# A minibinder for a Kitasatospora barstar family protein

The target is a barstar family protein from an unclassified Kitasatospora.

Target sequence: MPDEPDVWSGTAPWIHRVDDGSATRPHWPLPPPGTCYVAHLDGARMRDSQGVFEEFARALRFPVHFGWNWAAFHECVRDLSWMPSRHYLVVVADAGQLLADEPDELKLFLGLMDGTGRSWSRRPDRPAVAFNLLLIR

Starting binder, the first working design: MKIKNLEGYSEKDKKVIKKFKKLLDEAEKEGASEEDLRELAFELLMYFLFGSENPRPIEFNFEKDEKTGKYKLTLKKV

Predicted complex (target, then binder):
Amino acid sequence: MPDEPDVWSGTAPWIHRVDDGSATRPHWPLPPPGTCYVAHLDGARMRDSQGVFEEFARALRFPVHFGWNWAAFHECVRDLSWMPSRHYLVVVADAGQLLADEPDELKLFLGLMDGTGRSWSRRPDRPAVAFNLLLIR
Amino acid sequence: MKIKNLEGYSEKDKKVIKKFKKLLDEAEKEGASEEDLRELAFELLMYFLFGSENPRPIEFNFEKDEKTGKYKLTLKKV
């Protein structure tokens, strides 16, 4: 029973993978003090890039002028000024389906998520914010 | 303990919340630590994240009101 994921981590790794049986057990660390924003995304709706954009835009309230491309996506997840929080957790259920129709884009997505966690952890002149992604297969 | 902002929850879910509130109130009355109370409140968050058919994002906060000494749980569906 290796390390359980710290889904509230302020340090790498910011992307966590678990099997569905383990996601319902309280072996997760407790959320730290301060507001936590927890979004549940459906991997079955995220089989391609458009589905990823739609699920994130819905769950993280991307602005109406969101550009529906990876550059705009990356900008929005690093901004989130419309829903300020000390901790963000994005949970993708059924993650085996995530970008299953565009497997090359999965690498891009994961790189963007890792960079997002890093960006939030290294804010100049502001308290660090935790941004984590949990993939439940 | 105060739990507010229940407008986004179904009647079935409100019954679950009511049961957990009783548990939290009893534990608080019996002197449970802040960490223990936060753990119990976290179980309610996990239930709605994974046990609900149509999960919505949740704003979660568990804090002590320093003025009253009572705990406040935010479990707002967004």

All structures and outcomes here are computed, not measured, with each effect inferred by comparing predicted interfaces.

## Helix 2 and strand 2

Round 1 tries binder edits E39D, F42M, F50H and F60Y. In helix 2, E39 touches target L30, F42 meets target W8, W28, L30 and P31, and F50 meets target W28 and I136. In strand 2, F60 touches target P31 and pairs backbones with target C36. The edits make predicted binding weaker. No reliable pose emerges, leaving the cause open.

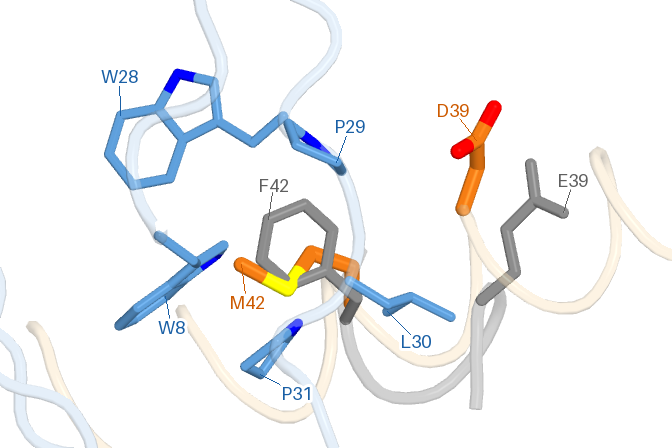
F42M and E39D near target W8, W28, L30 and P31, with old side chains gray, new ones orange and target residues blue. Only one of the repeated predictions is pictured each time, with dashes for its possible hydrogen bonds; only those that persist from model to model count as bonds in the text.

Round 2 tries F42E, E43Q and M46R. F42 and M46 share target W28, while E43 has no stable partner. Grafting these onto the working design loosens its predicted grip. The placement is uncertain, but charges probably suit this nonpolar patch poorly.

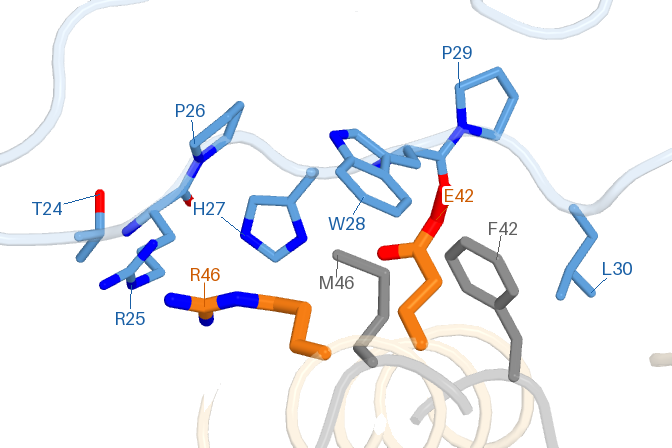
F42E and M46R near target R25, W28 and L30.

Round 3 changes L45, which grazes target V38, M46, on target W28, and N61, on target T35. The edits are L45R, M46Y and N61S, and the modelled hold is much looser. With no dependable pose, contacts cannot explain why.

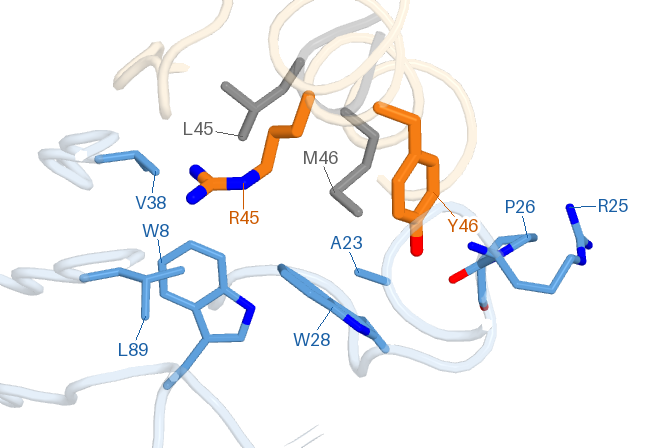
M46Y and L45R, laid onto the earlier pose, near target W8, W28 and V38.

Round 4 pairs F42Y, at the target's W8 and W28 patch, with I58V, where the backbone hydrogen-bonds to target V38. For the complex, the variant is predicted to reduce affinity. The model cannot place it confidently, so the effect of either modest edit is unresolved.

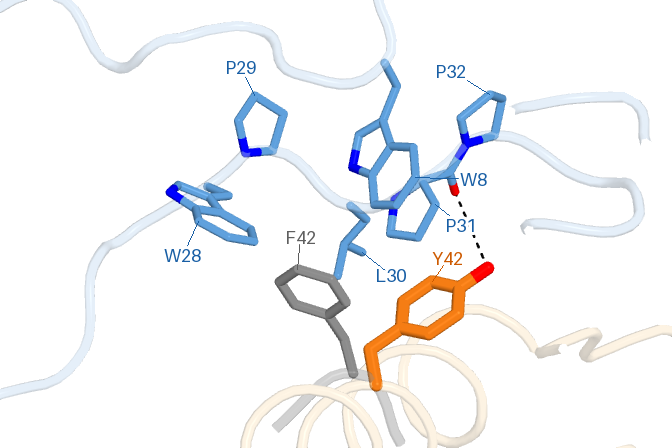
F42Y near target W8, W28, L30 and P31.

Round 5 brings L49V and F60N, replacing side chains that rest on target V38 and P31, respectively. The binder is now expected to bind less readily. Its pose is unsettled, though both edits shed nonpolar surface that may be needed.

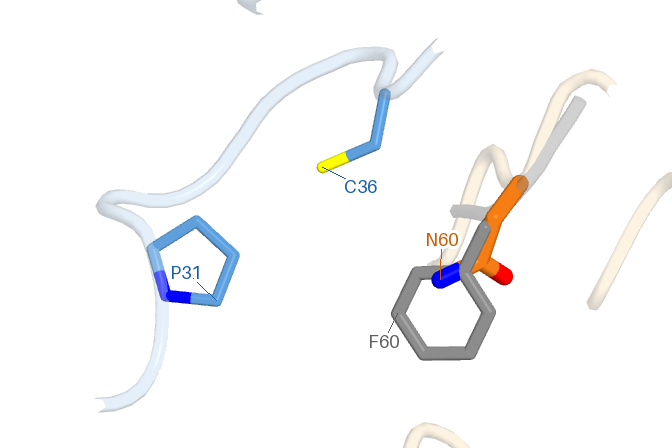
F60N beside target P31 and C36.

## Along helix 2

Round 6 tries E39A, F42R and F50R, where the old residues cover target L30, W28 and their neighbors. The set weakens predicted binding. No trustworthy pose results; trading aromatic rings for charges plausibly spoils the packing.

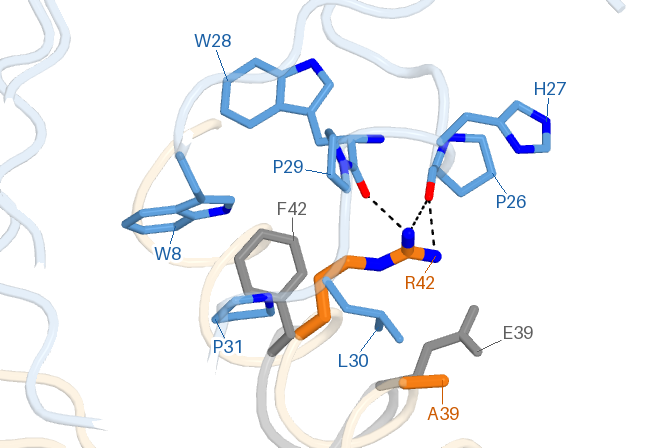
F42R and E39A near target W8, W28 and L30.

Round 7 combines E43D and L45H. E43 lacks a lasting target contact, and L45 only brushes target V38. The pair makes computed binding weaker. The pose is uncertain, and the sparse original contacts do not explain the loss.

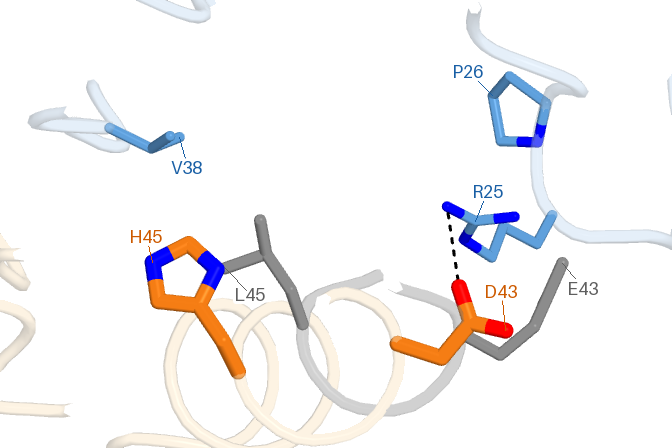
E43D and L45H near target R25, P26 and V38.

## Strand 2 and its surroundings

Round 8 tries M46L, G51E and F60Y. M46 lies on target W28, G51 has no steady partner, and F60 meets target P31 and C36. Grafting them onto the working design improves its predicted grip, and all are carried forward. L46 and Y60 keep the old contacts, E51 finds no steady one, and binder F42 loses target W8. Contacts leave the gain unexplained, although leucine and glutamate may stabilize the helix.

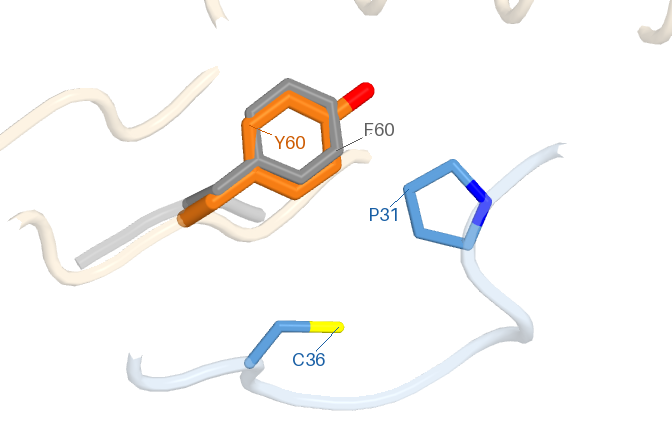
F60Y beside target P31 and C36.

Round 9 concerns E59, which skims target T35, C36 and Y37, and K72, which has no stable target contact. With E59I and K72I, the modelled hold is tighter, and both join the working design. I59 settles against target Y37, while I72 stays unengaged. Isoleucine suits both a strand and an aromatic neighbor, a plausible reason, though neither edit is tested alone.

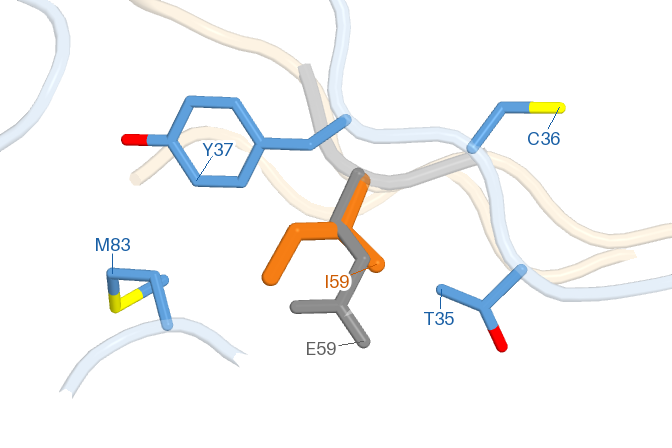
E59I near target T35, C36 and Y37.

Round 10 tries P55F and I58W. Loop residue P55 touches target H40, and its backbone hydrogen-bonds to target R58; binder I58 pairs with target V38. The variant is predicted to reduce affinity sharply. The backbone bonds survive, but F55 misses target H40, binder L49 loses target W28 and V38, and binder F50 loses target H40. Despite new contacts from binder Y60 and N61, the bulky rings seem to displace helix 2.

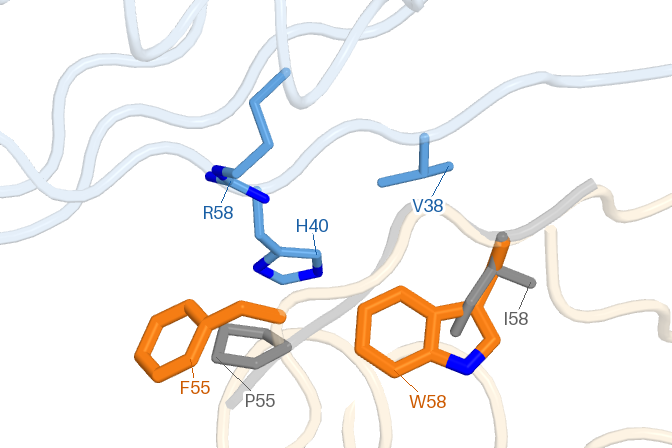
I58W and P55F near target V38, H40 and R58.

## The helices and the target's nonpolar face

Round 11 brings L6T, F20Y, E30N and L45F. Only L45 reaches the target, just grazing V38. The binder is now expected to bind more readily, and this becomes the working design. F45 rests properly against target V38, while the others remain out of contact. The larger ring may fill a gap, though the accompanying edits could also contribute.

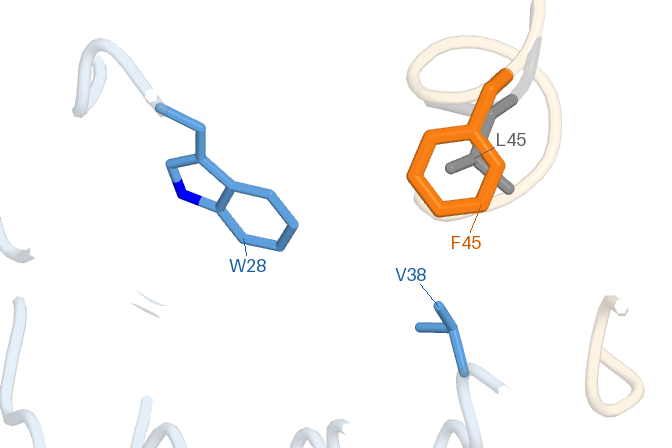
L45F near target W28 and V38.

Round 12 tries E39R, F50W and V78N. E39 touches target L30, F50 target W28 and I136, and V78 target Y37 and R61. The set greatly weakens predicted binding. R39 hydrogen-bonds to the target W28 backbone, W50 adds target V18, and N78 hydrogen-bonds to target R61 but leaves Y37. Binder L49 loses target V38, and binder P57 loses target Y37 and A39, suggesting that the new contacts cost packing along the target's strand.

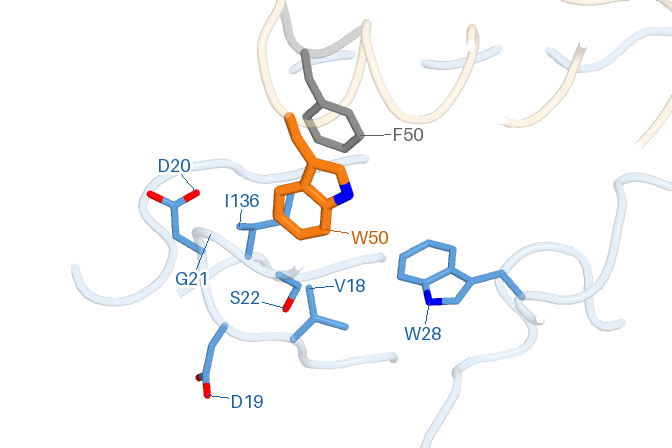
F50W near target V18, W28 and I136.

Round 13 pairs F50Y with Y60P. F50 sits on target W28 and I136; Y60 rests on target P31 and C36 and pairs backbones with the latter. The edits make computed binding far weaker. No reliable pose is found, but proline lacks a backbone NH and could disrupt the strand pairing.

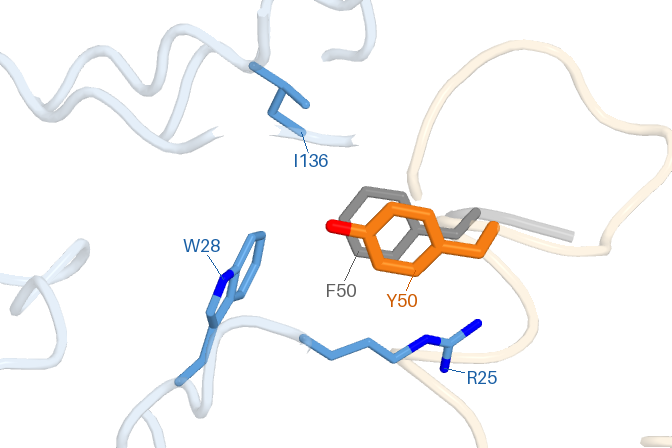
F50Y, laid onto the earlier pose, near target R25, W28 and I136.

Round 14 tries E35Y, E39F, L49W and P57F. E35 grazes target L30 and E39 rests on it; L49 meets target W28, V38 and H40, and P57 target Y37, A39 and A59. Grafting these onto the working design greatly loosens its predicted grip. The rings keep or extend those contacts, yet binder F50 loses target I136, binder V78 loses target Y37, and binder R56 approaches the like-charged target R58. Extra bulk probably distorts the fit.

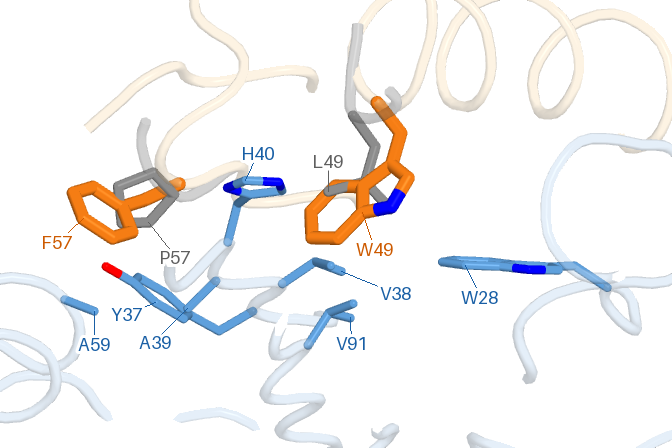
P57F and L49W near target W28, Y37, V38, A39 and H40.

## Helix 2 and strand 2 around target W28, P31 and V38

Round 15 changes E39 and F42, around target L30, Y60, on target P31 and C36, and V78, on target Y37 and R61. With E39M, F42R, Y60W and V78E, the modelled hold is much looser. M39 keeps its contact, but R42 trades most of its packing for a hydrogen bond to the target W28 backbone. W60 retains only backbone pairing, E78 scarcely reaches target R61, and binder F45 and L49 leave target V38. Lost nonpolar packing is the likely cost.

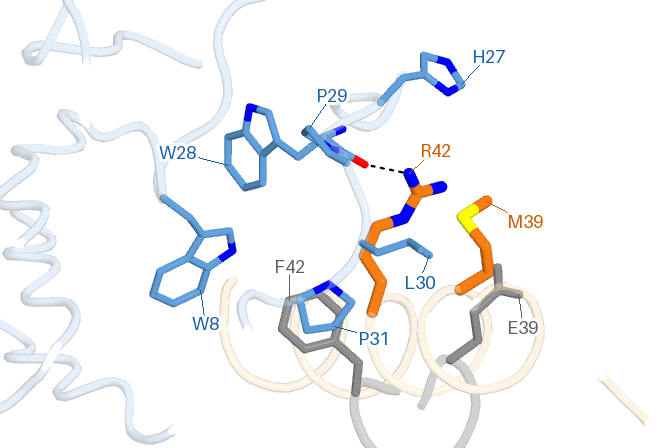
F42R and E39M near target W8, W28, L30 and P31.

Round 16 tries F42Y, F45R, L49E and E51K. F42 covers the target's W28 patch, F45 and L49 share target V38, and E51 by now forms a salt bridge with target R25. The variant is predicted to reduce affinity severely. Its pose is unresolved; charges against valine and a lysine facing arginine are both plausible penalties.

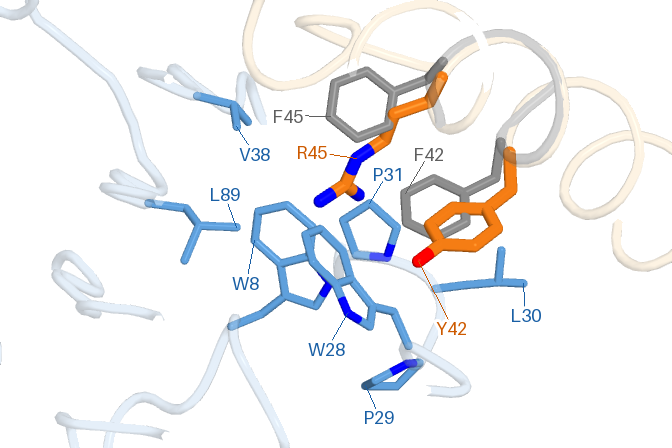
F42Y and F45R, laid onto the earlier pose, near target W8, W28 and V38.

Round 17 brings F45L and F50Y, replacing rings on target V38 and on target W28 and I136, respectively. The binder is now expected to bind less readily. Y50 keeps its partners, but L45 only skims target V38. This echoes round 11 in suggesting that phenylalanine fits position 45 better, though the new hydroxyl may matter too.

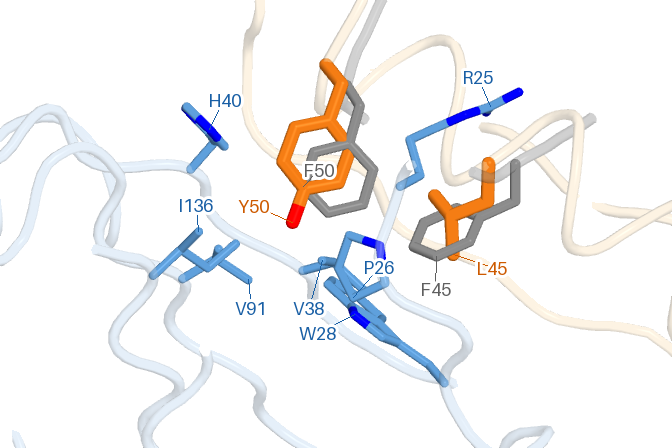
F50Y and F45L near target W28, V38 and I136.

Round 18 tries F42Y, I58V, Y60F and N61D. F42 occupies the target's W28 patch, I58 pairs with target V38, Y60 meets target P31 and C36, and N61 touches target T35. The set greatly weakens predicted binding. Y42 hydrogen-bonds to target W8 and the P29 backbone, V58 adds target Y37, and D61 hydrogen-bonds to target T35, while F60 keeps only backbone pairing. The new bonds may not repay the burial of polar groups, but contacts alone hardly explain so large a drop.

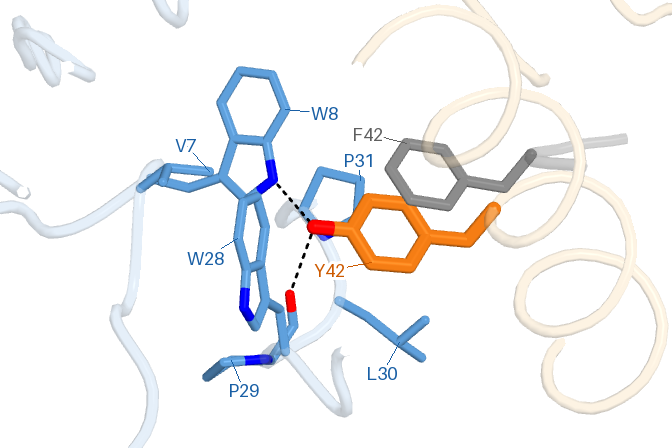
F42Y near target W8, W28, P29 and P31.

## What the target wants

The best design comes from round 11 and carries L6T, F20Y, E30N, L45F, M46L, G51E, E59I, F60Y and K72I. Its interface is confidently modelled, and its predicted binding is far stronger than the start's.

Final sequence: MKIKNTEGYSEKDKKVIKKYKKLLDEAEKNGASEEDLRELAFELFLYFLFESENPRPIIYNFEKDEKTGKYILTLKKV

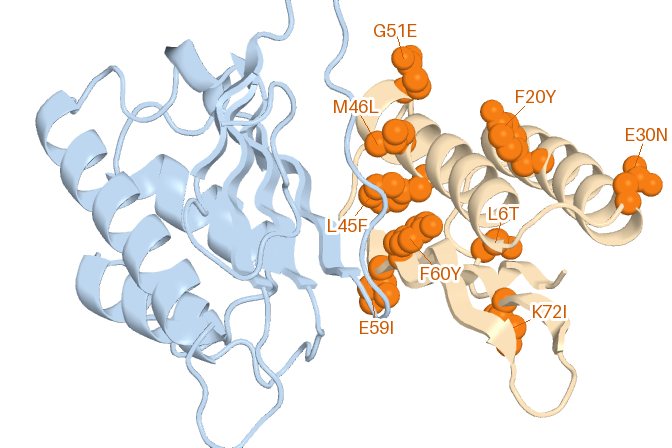
The final complex, with the target pale blue, the binder pale orange and side chains that differ from the start as orange spheres.

The predictions favor a nonpolar face on binder helix 2: phenylalanines at 42, 45 and 50 and leucines at 46 and 49, covering target W8, W28, L30, P31, V38 and I136. At its edges, binder E39 rests on target L30 and E51 pairs with target R25.

They also favor backbone pairing of binder 58 and 60 with target V38 and C36, with isoleucine at 59 on target Y37 and tyrosine at 60 on target P31. Compact binder P55, P57 and V78 complete the fit around target H40, A39 and Y37.

Because edits come in groups, individual preferences remain inferences. The predictions argue against charges on the nonpolar face, proline at 60, large rings at 49, 55, 57 or 58, and hydrogen bonds gained at the expense of packing.